# Fitting a nanobody to a polyketide cyclase

Let's begin with a tyrosine. It sits on a strand of our target, a polyketide cyclase from Actinomycetota, in a site that combines acidic side chains with a hydrophobic helical surface.

Here is the target: MADRIVETFSVVVNKPADEVFAFISDVNNHAKWSATAYRVEEVSDPSFAAGSTFASYGVSRDSDDKRNDVTVAANEPNSVFSLSSIEDGDTYINTFNLTPEGDGTKVDKVIDMPKPGGPMGMMFAGIFKSVIAPRIAESMDKLKEVVES

And here is our starting nanobody: EVQLVESGGGVVQPGGSLRLSCAASGFTFSFYKLYWYRQAAGIERELIASINVLGRTKYVDSVKGRFTISRDNSENTMYLQMNSLRAEDTGLYYCTASPGRILFITIGEPNDYWGQGTLVTVSS

The predicted pose of the binder on its target:
């Protein structure tokens, strides 16, 4: 079995699930709360229904932005929104699971990404823990802030 | 203060082999996607191989099966093993680095870096 990093990041948003889901499932909103600025282009279906595709671009200093091709892997209203992308032959999956939490909504963001084997894998686990995970956690706090404002 | 220094170029006969090195300093090497480009006389610079922060490699068709890119993060060095060299492989070979990006997160400084190049000549 290929090695994967699977990690969950959670926040409770003090809004009803339909409101939280509508915000998250519109991918054009992601730049408002994501730690990394990017733009979305070539959207095949503006509803972002399952099977929809789009291009995602990161910010670059010297050249055209780096492009990822993204597929909406799941869109189960008020419950599950999942994005699947391929970078350099590896699959990355970002899944939002929404469940009721009191008068609000618990959002669990599940990150599923490749992990190299051997010494490279140990070094990459350090990069994930020290750089990637804190930025994802920070972005979850930003998501809460933006949706509740 | 950032440096990418290529070495290992030289003159080789067709069918021969060379191993290029790219020594890096002044930035966090493991946070960068790395590339080899080449430029033949009168031709635009072309990307020939890349290796990302996870160690995944990509090659253009003309070098697949003959060239192998690799990285050693503990030595801050990238390599290009070039086997079965052909006359059309002649050119100036550059190493470059761009910030790594994982899950829409940029993990290096937002700067691209370029080396000065090392010359490879394949002649009979």
């Amino acid at each position: 079995m290929a090695d994967r990093i699977v990690e969950t990041f959670s926040v409770v948003v003090n809004k009803p699930a339909d409101e939280v889901f509508a915000f998250i499932s519109d991918v054009n909103n992601h730049a408002k709360w994501s730690a990394t600025a990017y733009r979305v282009e070539e959207v095949s279906d503006p509803s972002f229904a399952a099977g929809s595709t789009f291009a995602s671009y990161g910010v670059s200093r010297d050249s055209d932005d780096k492009r990822n091709d993204v597929t909406v892997a799941a869109n189960e209203p008020n419950s599950v929104f999942s994005l699947s992308s391929i970078e350099d032959g590896d699959t990355y999956i970002n899944t939002f699971n929404l469940t009721p939490e009191g008068d609000g909504t618990k959002v669990d963001k599940v990150i599923d990404m490749p992990k190299p084997g051997g010494p490279m894998g140990m070094m990459f686990a350090g990069i994930f823990k020290s750089v990637i995970a804190p930025r994802i956690a920070e972005s979850m706090d930003k998501l809460k802030e933006v949706v509740e404002s | 203060e950032v440096q990418l220094v290529e070495s290992g170029g030289g003159v080789v006969q067709p069918g021969g082999s060379l191993r290029l090195s790219c020594a890096a300093s002044g930035f966090t090497f493991s946070f960068y996607k790395l590339y080899w480009y080449r430029q033949a006389a009168g031709i635009e610079r072309e990307l020939i191989a890349s290796i990302n922060v996870l160690g995944r490699t990509k090659y253009v068709d003309s070098v697949k099966g003959r060239f192998t890119i690799s990285r050693d993060n503990s030595e801050n060095t990238m390599y290009l093993q070039m086997n079965s060299l052909r006359a059309e492989d002649t050119g100036l070979y550059y190493c470059t680095a761009s910030p790594g990006r994982i899950l829409f997160i940029t993990i290096g400084e937002p700067n691209d870096y370029w080396g000065q190049g090392t010359l490879v000549t394949v002649s009979s």

That tyrosine is target Y92, and the binder meets it with I102 and L103 of CDR3. Numbering runs sequentially along each chain, with no antibody scheme. Every structure and binding change we discuss is a computational prediction, not an observation. We compare each variant with the current lead, initially the starting design.

## R56F/I107F

Binder R56, in CDR2, forms a salt bridge with target D90, while I107, in CDR3, rests against target V131. With phenylalanine at both positions, the binder is predicted to bind far less readily.

No reliable pose emerges, so we have no new contacts to inspect. Losing the charge pair is a plausible cost, as is the added bulk at 107.

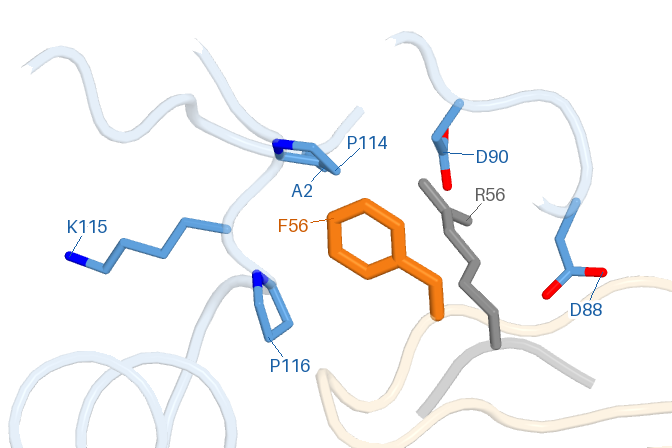
R56F is shown with the old side chain in gray, the new one in orange, and target residues including D88, D90 and K115 in blue. The close-ups each come from a single predicted structure, whose polar contacts are dashed; a bond that most other predictions lack is treated as absent in the text.

## L54F/I107V

Binder L54, in CDR2, lies against target P114, P116 and F124, and I107 again starts beside target V131. Relative to the current lead, these replacements greatly weaken the modelled association.

The pose is again uncertain. Both side chains remain hydrophobic, which suggests that shape matters at one or both positions.

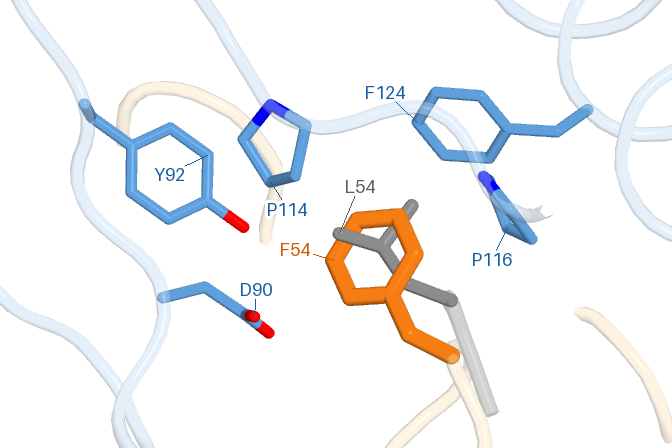
L54F is shown with target Y92, P114, P116 and F124.

## Y35W/D112Y

Binder Y35, in CDR1, hydrogen-bonds to target K66, and D112, in CDR3, sits near target D62. Together, the replacements are expected to make the binder more potent, and this variant becomes the current lead.

The pose shifts. W35 contacts target D65 and K66, while Y112 leans on K66 and hydrogen-bonds to its backbone. Binder F31 trades target V131 for F124, F128 and I132. Relieving repulsion between two aspartates may help, though we cannot separate that from the tryptophan's effect.

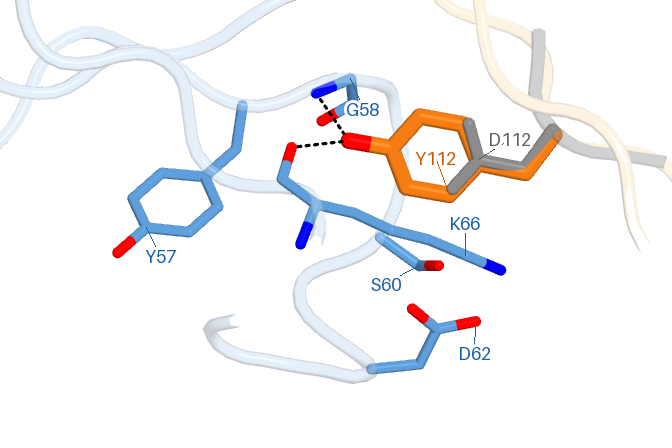
D112Y is shown with target S60, D62 and K66, the old binder laid onto the new pose.

## T96V/Y112K

Binder T96, at the base of CDR3, has no lasting target contact, while Y112 engages target K66. With the current lead as baseline, this pair sharply lowers predicted affinity.

V96 still has no steady partner, and K112 only grazes target D62. In the shifted pose, binder F31 loses target F124 and F128. Apparently an opposite charge near D62 is not enough, although the valine could also disturb the loop.

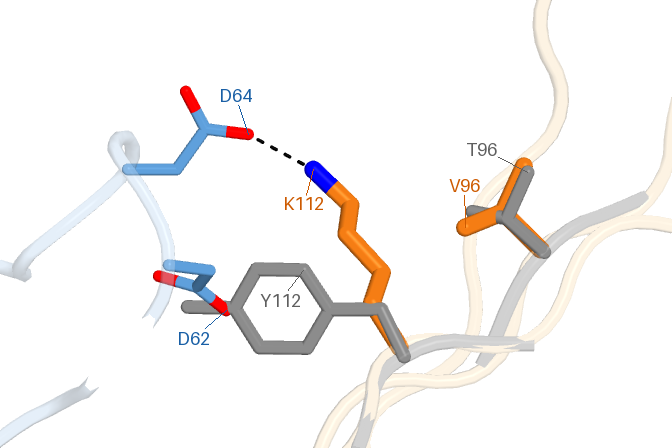
Y112K and T96V appear with target D62 and D64, the old binder overlaid on the new pose.

## F104D/T106D

In CDR3, F104 contacts target S56, N68 and V70. Binder T106 touches target I111 and makes a backbone hydrogen bond to target K109. Applied to the current lead, the two aspartates favor binding in the model, and we carry both forward.

D106 keeps the I111 contact, forms a salt bridge with K109 and hydrogen-bonds to target N94. D104 merely brushes target G58 and N68. A carboxylate with both a lysine and an amide as partners is the likelier explanation, but neither replacement is tested alone.

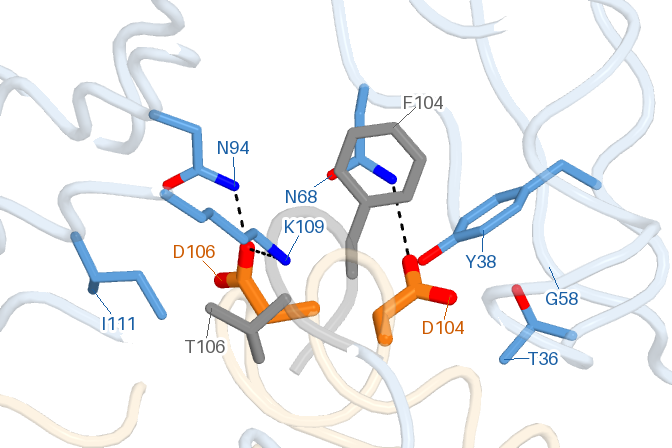
T106D and F104D are shown with target G58, N68, N94, K109 and I111.

## D104G/Y112D

Binder D104 has those light contacts with target G58 and N68, and Y112 now lies against target S60 and K66. Carrying these replacements, the binder is predicted to bind less readily.

G104 skims target T36. D112 hydrogen-bonds to S60 but returns a negative charge beside target D62. The pose moves, and binder F31 loses target F124, F128 and I132. Repulsion and lost hydrophobic contact probably outweigh the new bond.

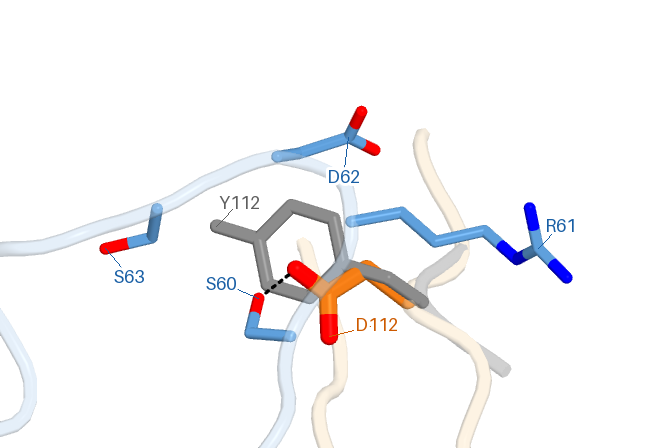
Y112D is shown with target S60, R61 and D62, the old binder laid onto the new pose.

## S30A/D104G

Binder S30, in CDR1, just reaches target F124 and I127, and D104 again starts beside target G58 and N68. Relative to the current lead, the computed association is much weaker.

A30 contacts target M123, and the G104 backbone hydrogen-bonds to target T36, but binder F31 loses the same partners as the pose shifts. Both variants with G104 fare worse, so glycine may loosen CDR3, though each carries another replacement.

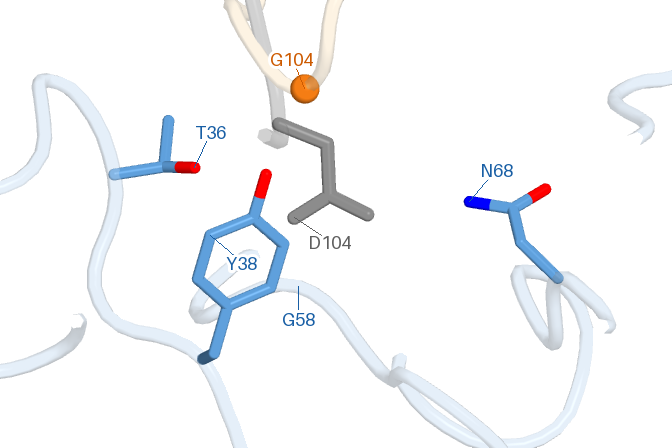
D104G is shown with target T36, Y38, G58 and N68.

## L54W/Y112V

Binder L54 now nestles against target D90, P114, K115 and P116, and Y112 against target S60 and K66. This pair is expected to leave the binder far less potent than the current lead.

We get no trustworthy pose, so contacts cannot explain the result. Tryptophan may be too large at 54, and valine may lack the reach of tyrosine at 112.

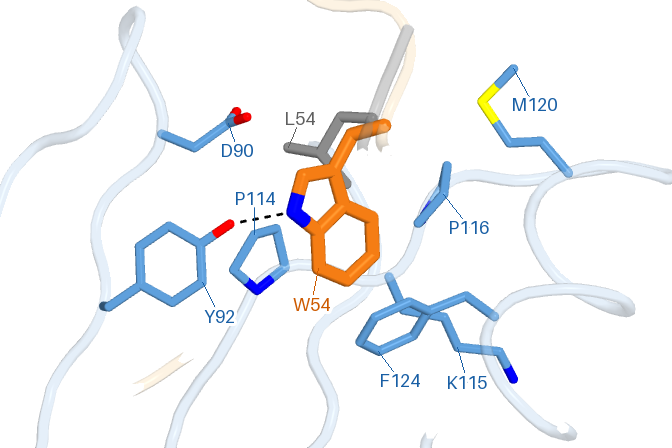
L54W is shown with target D90, P114, K115, P116 and F124.

## S30F/I102H

Binder S30 lightly touches target F124 and I127, whereas I102 sits among target I111, M113 and I136. Against the current lead, predicted affinity falls steeply.

In a shifted pose, F30 spreads across target M120, M123, F124 and I127, and H102 meets target Y92 and M113. Notice that the new contacts at 30 do not ensure a better design. A polar ring may suit the hydrophobic surroundings of 102 poorly, or F30 may itself displace the binder.

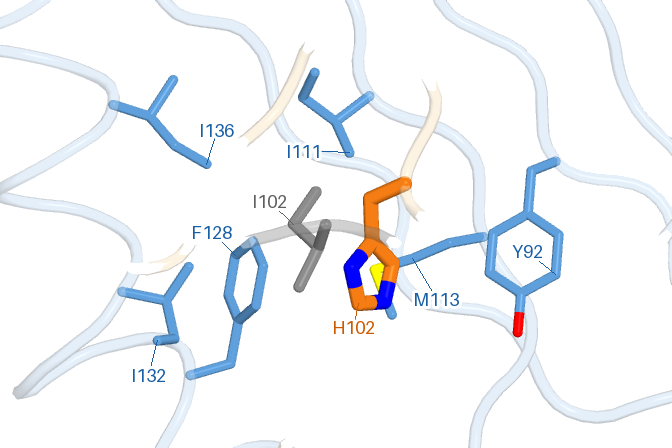
I102H is shown with target Y92, I111, M113 and I136.

## L54R/R101Y

Binder L54 adjoins target D90 and P114 through P116. In CDR3, R101 hydrogen-bonds to target N68 and S85 and contacts E87 and Y92. Applied to the current lead, these replacements strongly disfavor modelled binding.

The binder repositions, with R54 scarcely reaching target D88 and Y101 lying against target F124. Binder N52 also loses its hydrogen bond to D88. The likely cost is giving up a hydrophobic fit and a polar network together.

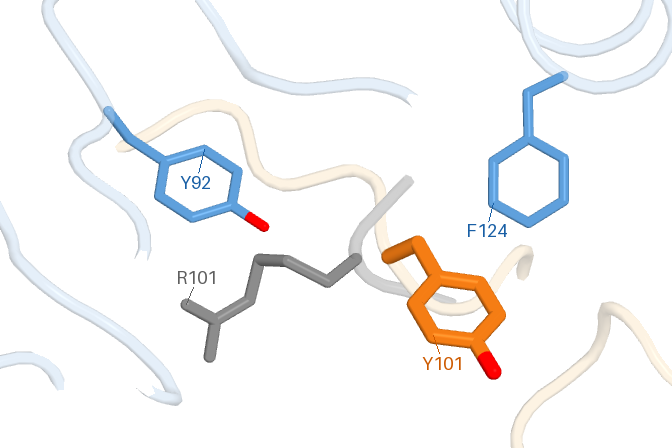
R101Y appears with target Y92 and F124, the old binder overlaid on the new pose.

## T28V/W35V

Both positions belong to CDR1. T28 grazes target I127, V131 and I132, and W35 rests on target K66. With two valines, the binder is predicted to bind more readily, and this becomes the current lead.

V28 keeps the same faint contacts, and V35 has no steady partner, so the contacts do not explain the gain. Valine may suit the hydrophobic helix better than threonine, or less bulk at 35 may let neighboring loops settle.

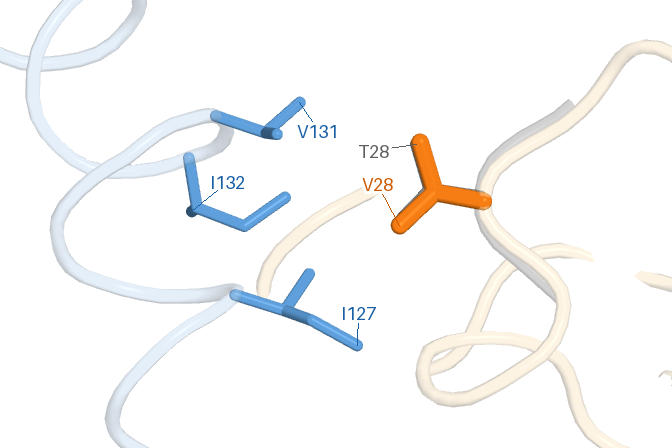
T28V is shown with target I127, V131 and I132.

## L103E/D106W

Binder L103 only brushes target I132. Binder D106 engages target N94, K109 and I111, and its backbone bonds to target S34. Relative to the current lead, this variant greatly weakens the predicted association.

The pose changes. E103 contacts target Y92 and hydrogen-bonds to N94, while W106 meets target S60 and bonds through its backbone to target R135. Losing the K109 salt bridge probably hurts, as may binder F31 leaving target F124, F128 and I132.

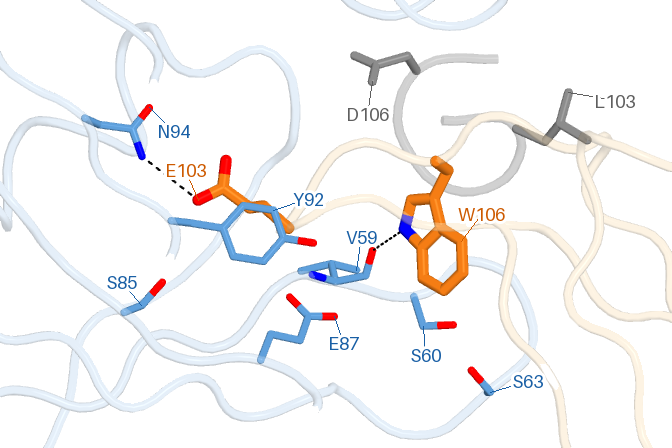
D106W and L103E are shown with target S60, Y92 and N94, the old binder laid onto the new pose.

## R56Y/L103I

Binder R56 pairs with target D90 and hydrogen-bonds to the backbone of target D88, while L103 skims target I132. These replacements are expected to render the binder far less potent.

No dependable pose results. Both variants that remove R56 end this way, which suggests that the acidic patch favors a positive partner, although neither isolates the arginine.

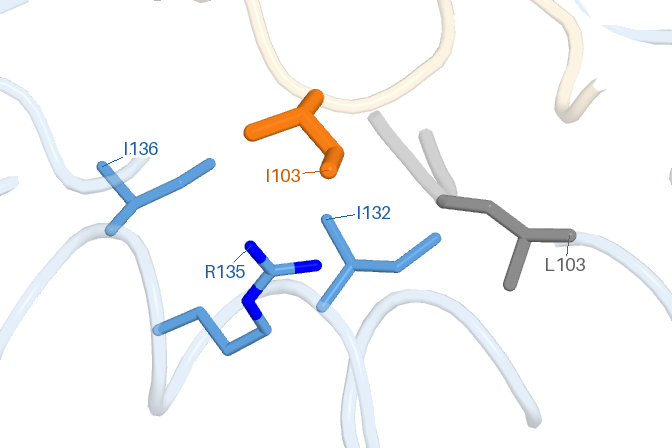
L103I appears with target I132, R135 and I136, the old binder overlaid on the new pose.

## V53S/G108T

Binder V53, in CDR2, sits against target F124, and G108, in CDR3, just reaches target A35. With the current lead as baseline, computed affinity drops sharply.

S53 makes only glancing contact with target P116 and F124, as T108 does with target R135. The pose shifts, and CDR3 loses hydrogen bonds to target H30, V59 and S85. Serine may be a poor partner for the aromatic ring, and threonine may restrict a turn that glycine allows.

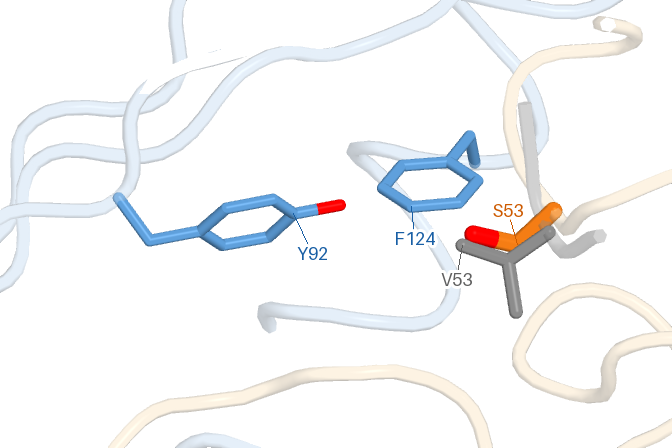
V53S is shown with target Y92 and F124.

## E109G/Y112N

In CDR3, E109 lightly touches target V59 and R135, and Y112 now rests against target R61. Applied to the current lead, this pair strongly disfavors predicted binding.

G109 has no stable contact, and N112 grazes target D62 and S63. As the pose moves, binder R101 loses target S85 and Y92. Removing the ring or adding flexibility could each unsettle the loop.

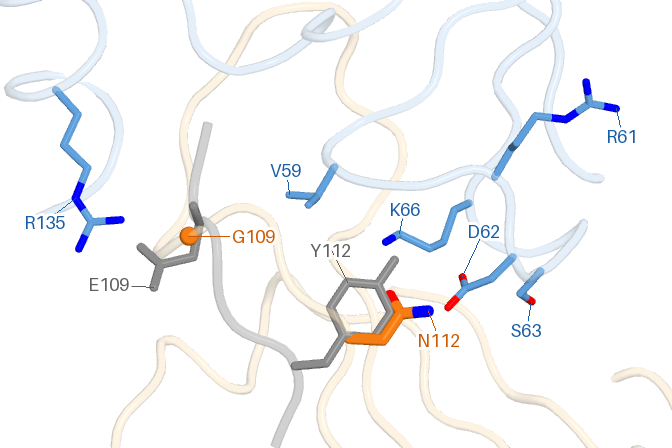
Y112N and E109G are shown with target V59, R61, D62, S63 and R135.

## What this target wants

Our best design carries T28V/Y35V/F104D/T106D/D112Y and is predicted to bind far better than the start.

Here is its sequence: EVQLVESGGGVVQPGGSLRLSCAASGFVFSFYKLVWYRQAAGIERELIASINVLGRTKYVDSVKGRFTISRDNSENTMYLQMNSLRAEDTGLYYCTASPGRILDIDIGEPNYYWGQGTLVTVSS

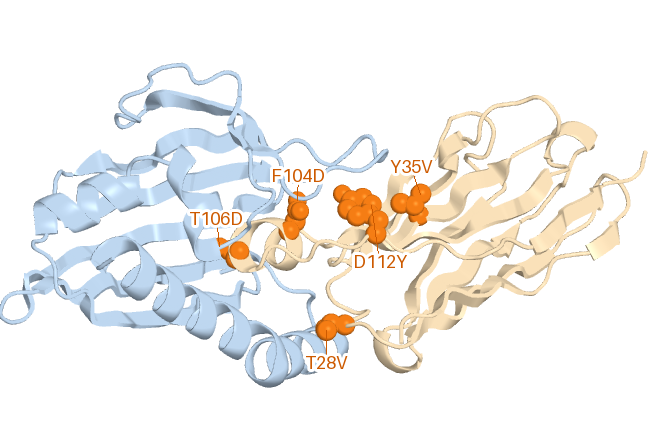
The final complex shows the target in pale blue and the binder in pale orange, with side chains that differ from the start as orange spheres.

So what do the predictions favor? In this confidently modelled complex, the target's helical surface takes hydrophobic partners. Binder F31 lies against target F124, I127, F128 and I132, binder V53 against F124, and binder I107 against target R135 and I136. Aliphatic side chains also appear to suit binder 54, beside the target's prolines, and 102, beside target M113.

The polar regions favor matching charges and hydrogen bonds. Binder K33, R56 and K58 pair with target D65, D90 and D88, respectively, while binder N52 bonds to D88 and binder R101 to target S85. An aspartate at binder 106 meets target K109 and N94, and a tyrosine at 112 lies along target R61.

The predictions argue against an acid beside target D62, aromatic bulk at binder 54 or 56, glycine at 104, and giving up R101, D106 or Y112. Because every replacement comes paired with another, these preferences remain inferences. Above all, the predictions favor keeping the hydrophobic contacts and the charge pairs together in one pose.